Researcher: The target is a kinase from Cytophaga, possibly just one domain of it.

Target sequence: MIPALILVCGLPGSGKSFFAHHLSKKTAVLYLNSDLLRKELFPDKRSYSEPEKQFVYDTLLARTQSALFDHKPVLVDATFYKQELRIPFYALAQKNNIPLYIFYITADEALIKERTSVTRTDSEADFSVYVKLKDLFEPITLPYKTLVSDKNNIDTLLTNALTYLSNGKK

Starting minibinder: RRREREFRRFFERRAREYLGDAFPEDDIRFLEFIYLAAIELGLSLDEVERAARRAARIIDPDPPEELLEFLRDVREKFRRLFQ

Modeller: All structures and binding outcomes here are computed, and none comes from an assay.

Researcher: Does Arg54Asn, in the binder's third helix, push predicted affinity up or down?

Modeller: Far down. Arg54 forms a salt bridge with the target's Asp58, hydrogen-bonds to Gln54 and lies against Tyr57 and Leu61. Asparagine hydrogen-bonds to Gln54 and Asp58 but loses the charge pairing and the other two contacts. A short polar group seems a poor trade here.

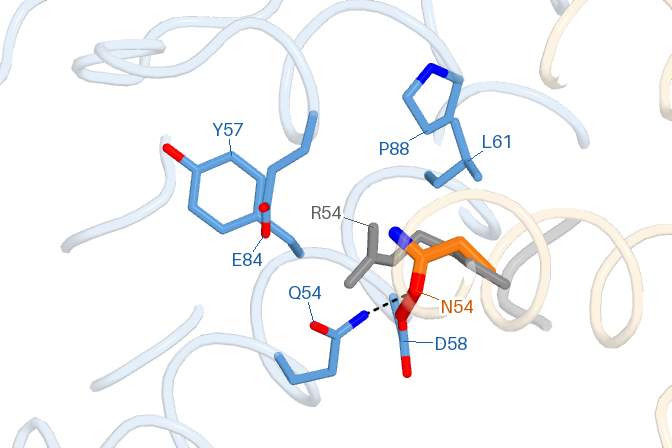
Arg54Asn near the target's Gln54, Tyr57, Asp58 and Leu61, with the old side chain gray, the new one orange and target residues blue. The close-ups each come from a single predicted structure, whose polar contacts are dashed; the text counts only contacts that most of the models share.

Researcher: What consequence does Glu47Ile, in the same helix, have for binding?

Modeller: Predicted binding becomes much weaker. Glu47 pairs with the target's Lys82, despite sitting near the acidic Glu84 and Glu138. Isoleucine touches Gln83 and Glu84 but cannot form that bridge, and the binder's Asp27 also loses its bridge to Lys95. Those pairings probably outweigh relief from repulsion.

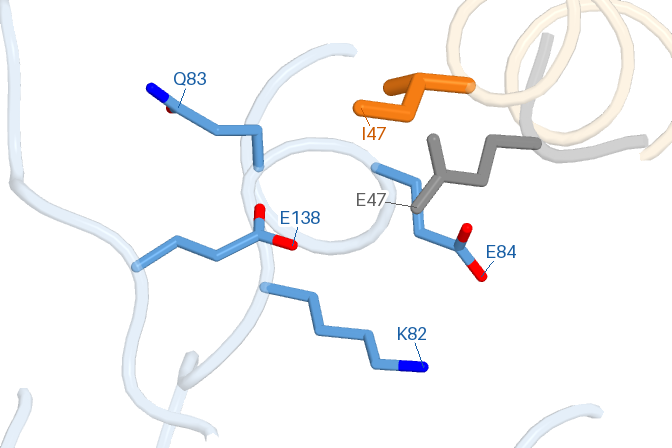
Glu47Ile near the target's Lys82, Gln83, Glu84 and Glu138.

Researcher: Following Ala37Met and Ile58Lys, how does the binder compare with the reference, still the starting design?

Modeller: It is predicted to bind far worse, with no reliable placement on the target. In the reference, Ala37 in the second helix meets the target's Ile87, while Ile58 in the third contacts Leu61, Ala62 and Gln65. Crowding from methionine or charge on a largely nonpolar patch could be responsible.

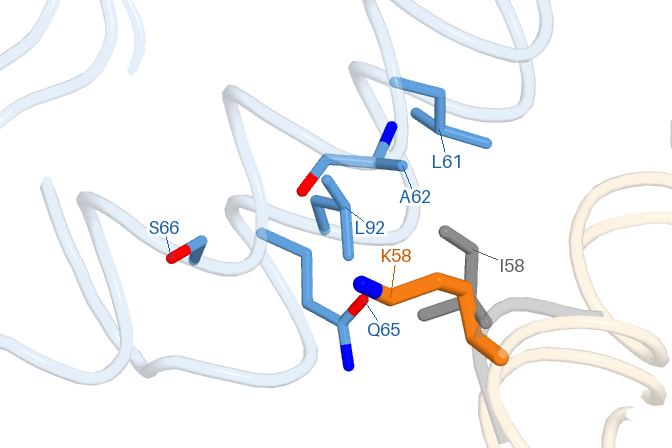
Ile58Lys laid onto the reference pose, near the target's Leu61, Ala62 and Gln65.

Researcher: Which way does Arg54Glu move affinity?

Modeller: Sharply down in the prediction, and no convincing complex emerges. Replacing arginine's positive charge with a negative one beside the target's Asp58 plausibly turns attraction into repulsion.

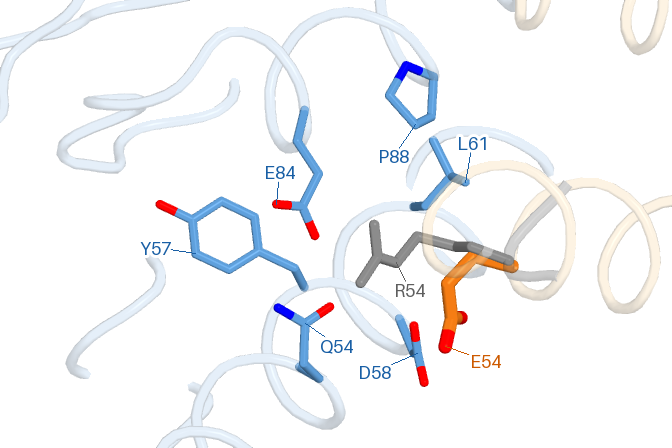
Arg54Glu laid onto the reference pose, near the target's Gln54, Asp58 and Leu61.

Researcher: What does Glu47His do to binding?

Modeller: Modelled binding becomes much weaker, and the pose is uncertain. Histidine, like isoleucine, lacks the negative charge that pairs with the target's Lys82, which may explain both results.

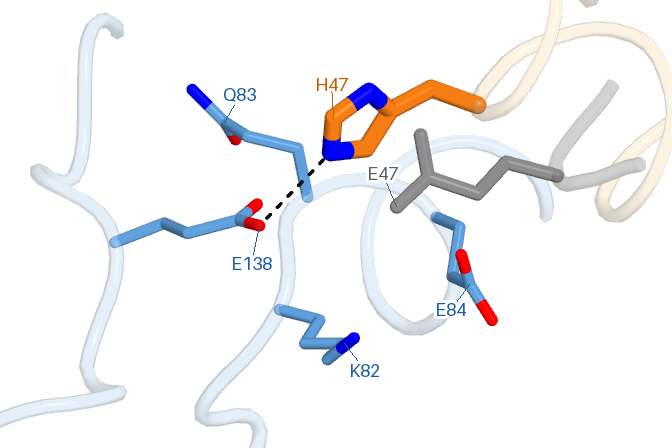
Glu47His near the target's Lys82, Glu84 and Glu138.

Researcher: With Ile34Leu in the second helix, how does the binder compare?

Modeller: It is expected to bind far worse than the reference. Ile34 rests on the target's Ile87 and Ala91, whereas leucine meets Ile87 and Pro88. The bridges to Lys82 and Lys95 also disappear. Both side chains are hydrophobic and equal in size, so their branching apparently affects how the interface seats.

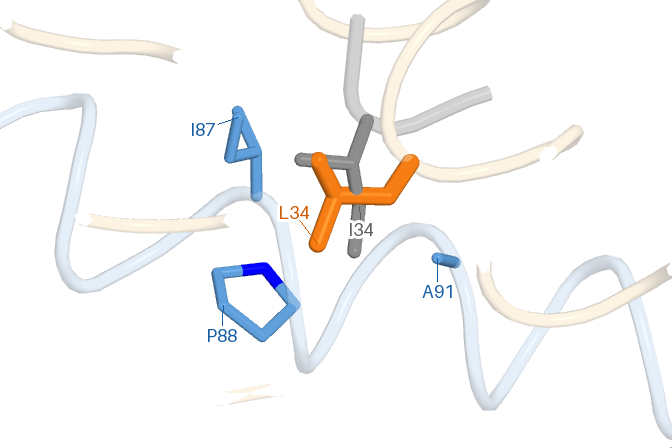
Ile34Leu near the target's Ile87, Pro88 and Ala91.

Researcher: Does Leu41Lys, further along that helix, raise or lower affinity?

Modeller: It lowers predicted affinity. Leu41 contacts the target's Gln83, Ile87 and Thr141. Lysine keeps only Thr141, adding a hydrogen bond that seemingly cannot repay the lost packing.

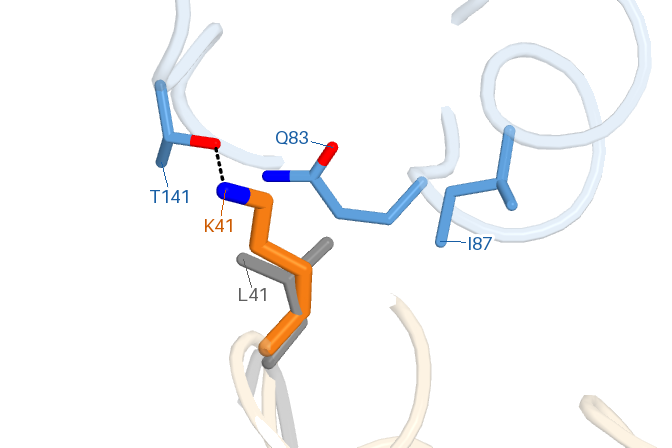
Leu41Lys near the target's Gln83, Ile87 and Thr141.

Researcher: What follows from Phe30Leu together with Leu43Phe?

Modeller: Computed binding becomes much weaker, without a trustworthy pose. Phe30, in the second helix, covers the target's Ala91, Leu92 and Lys95, and the loop residue Leu43 sits against Glu84 and Ile87. One change may leave a gap and the other overfill its space, but their effects cannot be separated.

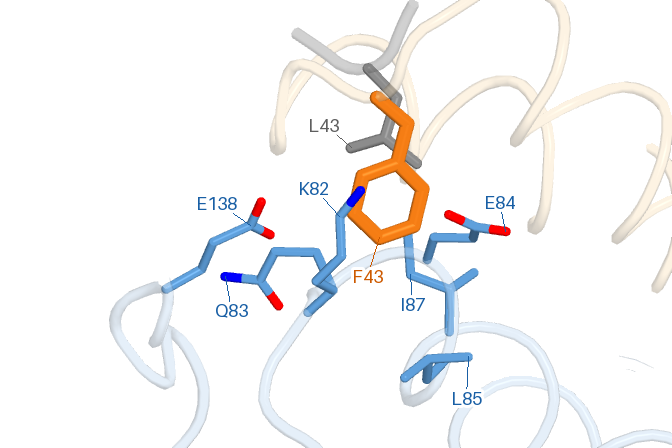
Leu43Phe laid onto the reference pose, near the target's Glu84 and Ile87.

Researcher: How does a variant with Phe33Glu and Arg50Asp compare with the reference?

Modeller: It is predicted to bind far worse and has no dependable placement. Phe33, in the second helix, lies on the target's Tyr90, Ala91 and Gln94. Arg50, in the third, touches Gln54 and bridges to Glu84. Losing the ring could hurt, as could putting an acid beside Glu84.

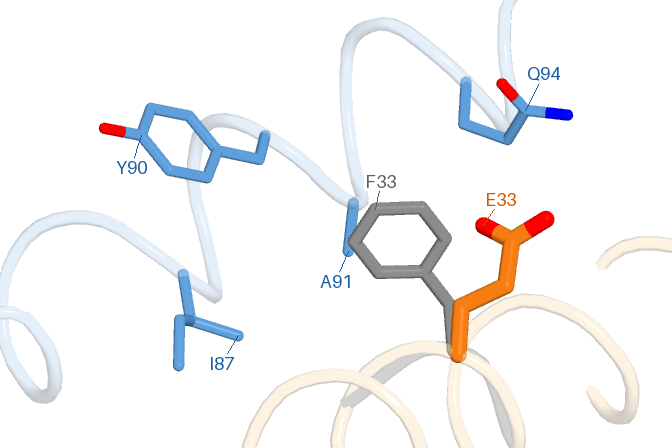
Phe33Glu laid onto the reference pose, near the target's Tyr90, Ala91 and Gln94.

Researcher: Do Phe33Ser and Leu43Phe push affinity up or down?

Modeller: Far down, by prediction, with the complex unresolved. Serine offers little of the surface that Phe33 presents to the target's Tyr90, and phenylalanine at binder position 43 may crowd Ile87. Either could matter.

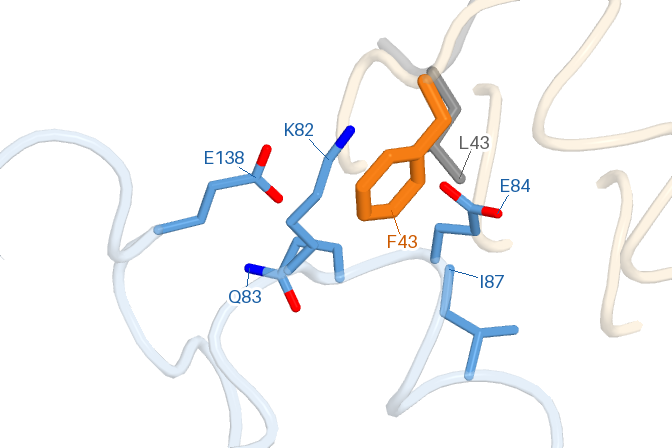
Leu43Phe laid onto the reference pose, near the target's Gln83, Glu84 and Ile87.

Researcher: What is the consequence of pairing Phe33Ser with Glu47His?

Modeller: Predicted binding becomes much weaker, again without a credible pose. The variant gives up both the ring and the acid that pairs with the target's Lys82. Glu47His is already very damaging alone, so this says little about serine.

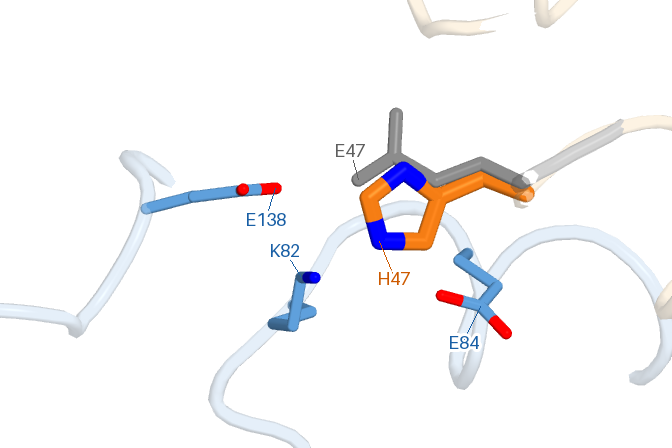
Glu47His laid onto the reference pose, near the target's Lys82, Glu84 and Glu138.

Researcher: Following Asp26Ser and Arg57Lys, how does the binder compare?

Modeller: It is predicted to bind better and becomes the reference, with both changes carried forward. Binder position 26, in the second helix, only grazes the target's Lys95 before and after. In the third helix, Arg57 has no consistent target contact, whereas Lys57 forms a salt bridge with Asp58. That pairing is a plausible contributor, though neither change is tried alone.

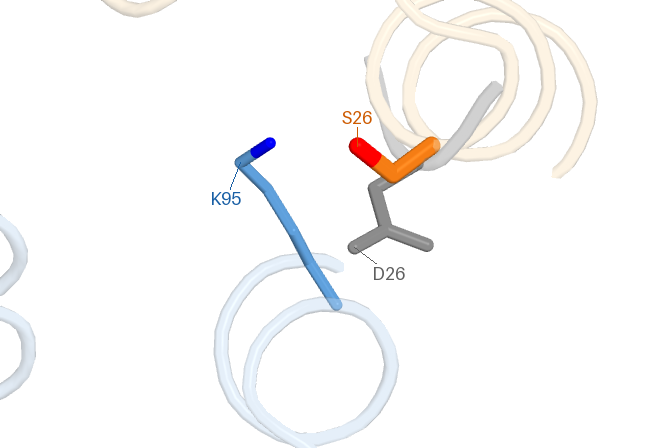
Asp26Ser near the target's Lys95.

Researcher: From this reference, which way does Phe33Leu move affinity?

Modeller: Steeply down in the model. Leucine keeps contact with the target's Gln94 but loses Tyr90 and Ala91, and the binder's Glu47 no longer bridges to Lys82. This suggests the broad ring supplies a fit that hydrophobicity alone does not.

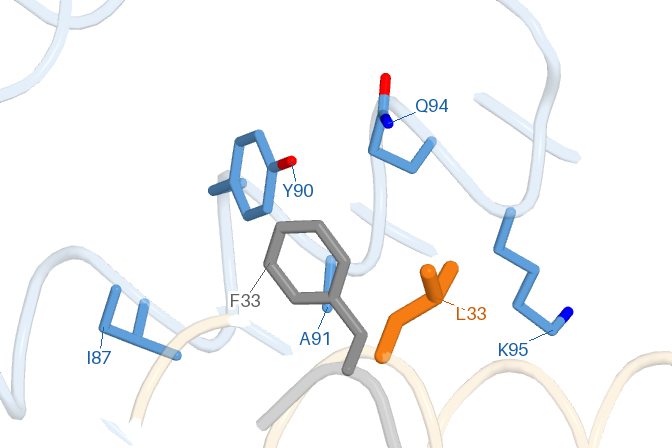
Phe33Leu near the target's Tyr90, Ala91 and Gln94.

Researcher: What do Phe33Met and Leu43Phe do to binding?

Modeller: Expected binding becomes much weaker, and no pose is well supported. Flexible methionine may not replace the ring against the target's Tyr90, while the larger loop residue may fit poorly beside Ile87. Leu43Phe never appears alone, so its share is unknown.

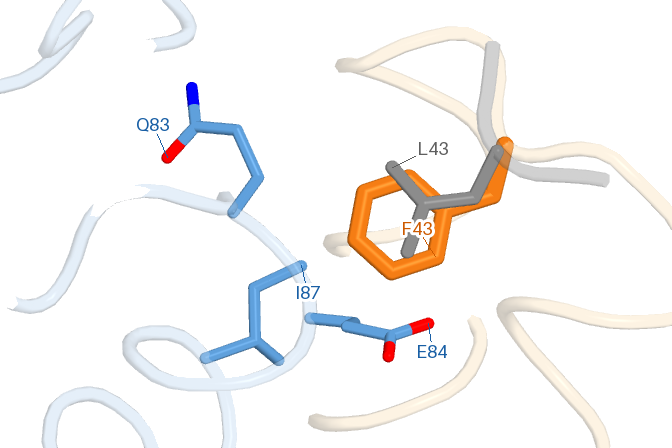
Leu43Phe near the target's Gln83, Glu84 and Ile87.

Researcher: How does Ala38Val, in the second helix, compare with the reference?

Modeller: It is predicted to bind far worse, with no secure placement. Ala38 only brushes the target's Ile87, so the contacts do not explain this. Branched valine might disturb the binder's own helix packing.

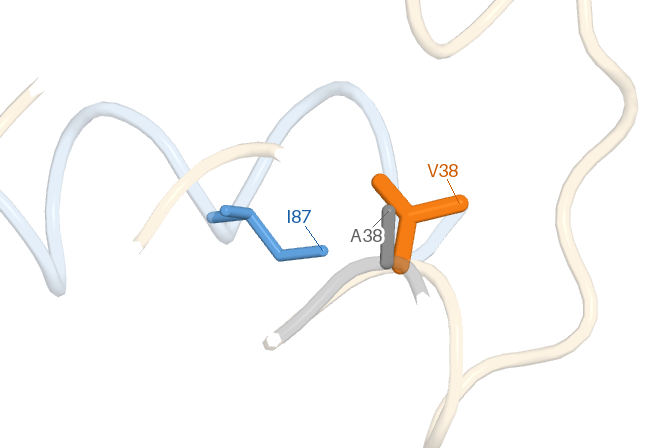
Ala38Val laid onto the reference pose, near the target's Ile87.

Researcher: Do Ile34Val and Arg50Ile send affinity up or down?

Modeller: Predicted affinity falls a long way, and the pose is doubtful. Valine trims the side chain resting on the target's Ile87 and Ala91, while isoleucine cannot reproduce Arg50's bridge to Glu84. Both are possible causes.

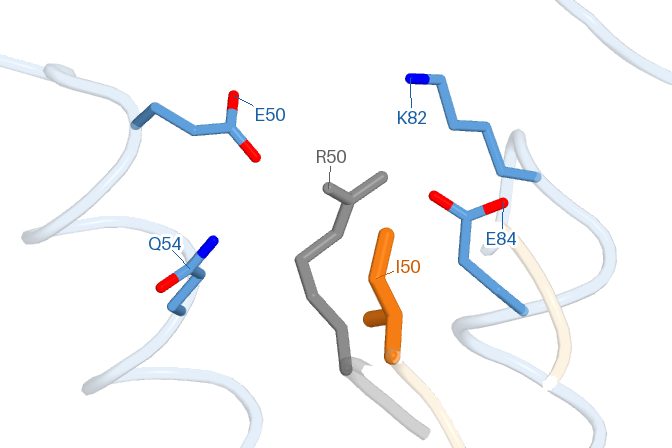
Arg50Ile near the target's Gln54, Lys82 and Glu84.

Researcher: What effect do Phe33Leu and Ile58Ser have together?

Modeller: Modelled binding becomes weaker. Leu33 touches the target's Ala91, Gln94 and Lys95 but misses Tyr90. Ser58 retains Leu61 and Ala62 and hydrogen-bonds to Gln65. Neighbouring contacts shift, and the Lys82 bridge is lost. The drop is smaller than with Phe33Leu alone, so serine may partly compensate.

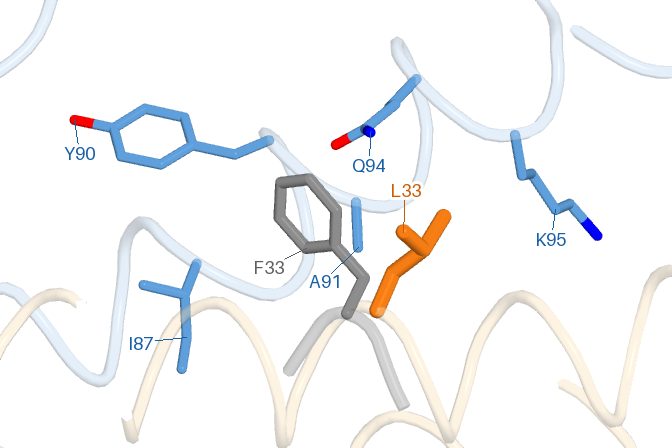
Phe33Leu near the target's Tyr90, Ala91, Gln94 and Lys95.

Researcher: Following Arg54Ala, how does the binder compare with the reference?

Modeller: It is predicted to bind better, and the change is kept. Alanine gives up arginine's salt bridge, hydrogen bond and packing, and only skims the target's Asp58 and Leu61, so the contacts do not account for the gain. Perhaps a small, helix-favoring residue fits more easily than asparagine or glutamate. Those two are tried without Asp26Ser and Arg57Lys, however, and Lys57 might make the arginine's charge dispensable.

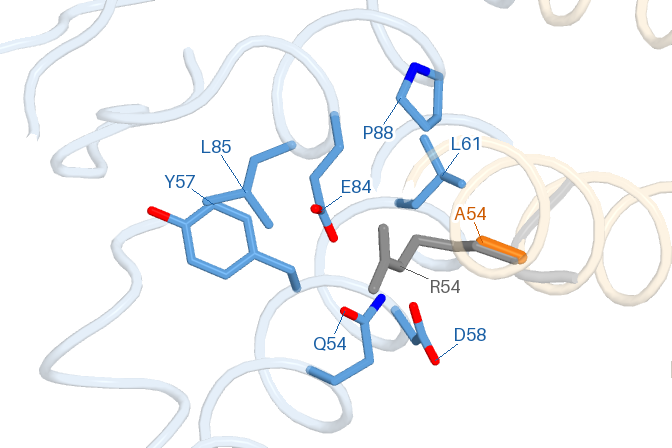
Arg54Ala near the target's Gln54, Tyr57, Asp58 and Leu61.

Researcher: Which design is best overall?

Modeller: The one carrying Asp26Ser, Arg54Ala and Arg57Lys. It is predicted to bind far better than the start, with a confidently modelled interface, although the Lys57 bridge is not among its established contacts.

Final sequence: RRREREFRRFFERRAREYLGDAFPESDIRFLEFIYLAAIELGLSLDEVERAARAAAKIIDPDPPEELLEFLRDVREKFRRLFQ

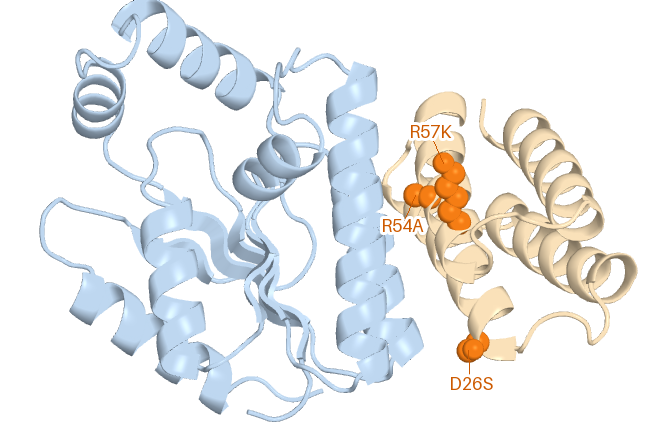
The final complex, with the target pale blue, the binder pale orange and side chains that differ from the start as orange spheres.

Researcher: What does this target want from a binder?

Modeller: The predictions favor closely fitted hydrophobic side chains along the target helix running from Ile87 to Lys95. On the binder, the best single-change evidence is for an aromatic ring at 33, isoleucine at 34, leucine at 41 and small alanine at 38. Phe30, Ala37 and Leu43 complete that surface, and Ile58 covers the target's Leu61 and Ala62, though these four are changed only in pairs.

Around that surface, the favored design pairs binder Glu47 with target Lys82, Arg50 with Glu84, and Asp27 with Lys95. Near the target's Asp58, it has alanine at binder position 54, alongside Lys57 and with Ser26 further away.

The predictions argue against removing the acid at 47, placing asparagine or glutamate at 54, putting lysine at 41, or assuming that similar hydrophobic residues are interchangeable.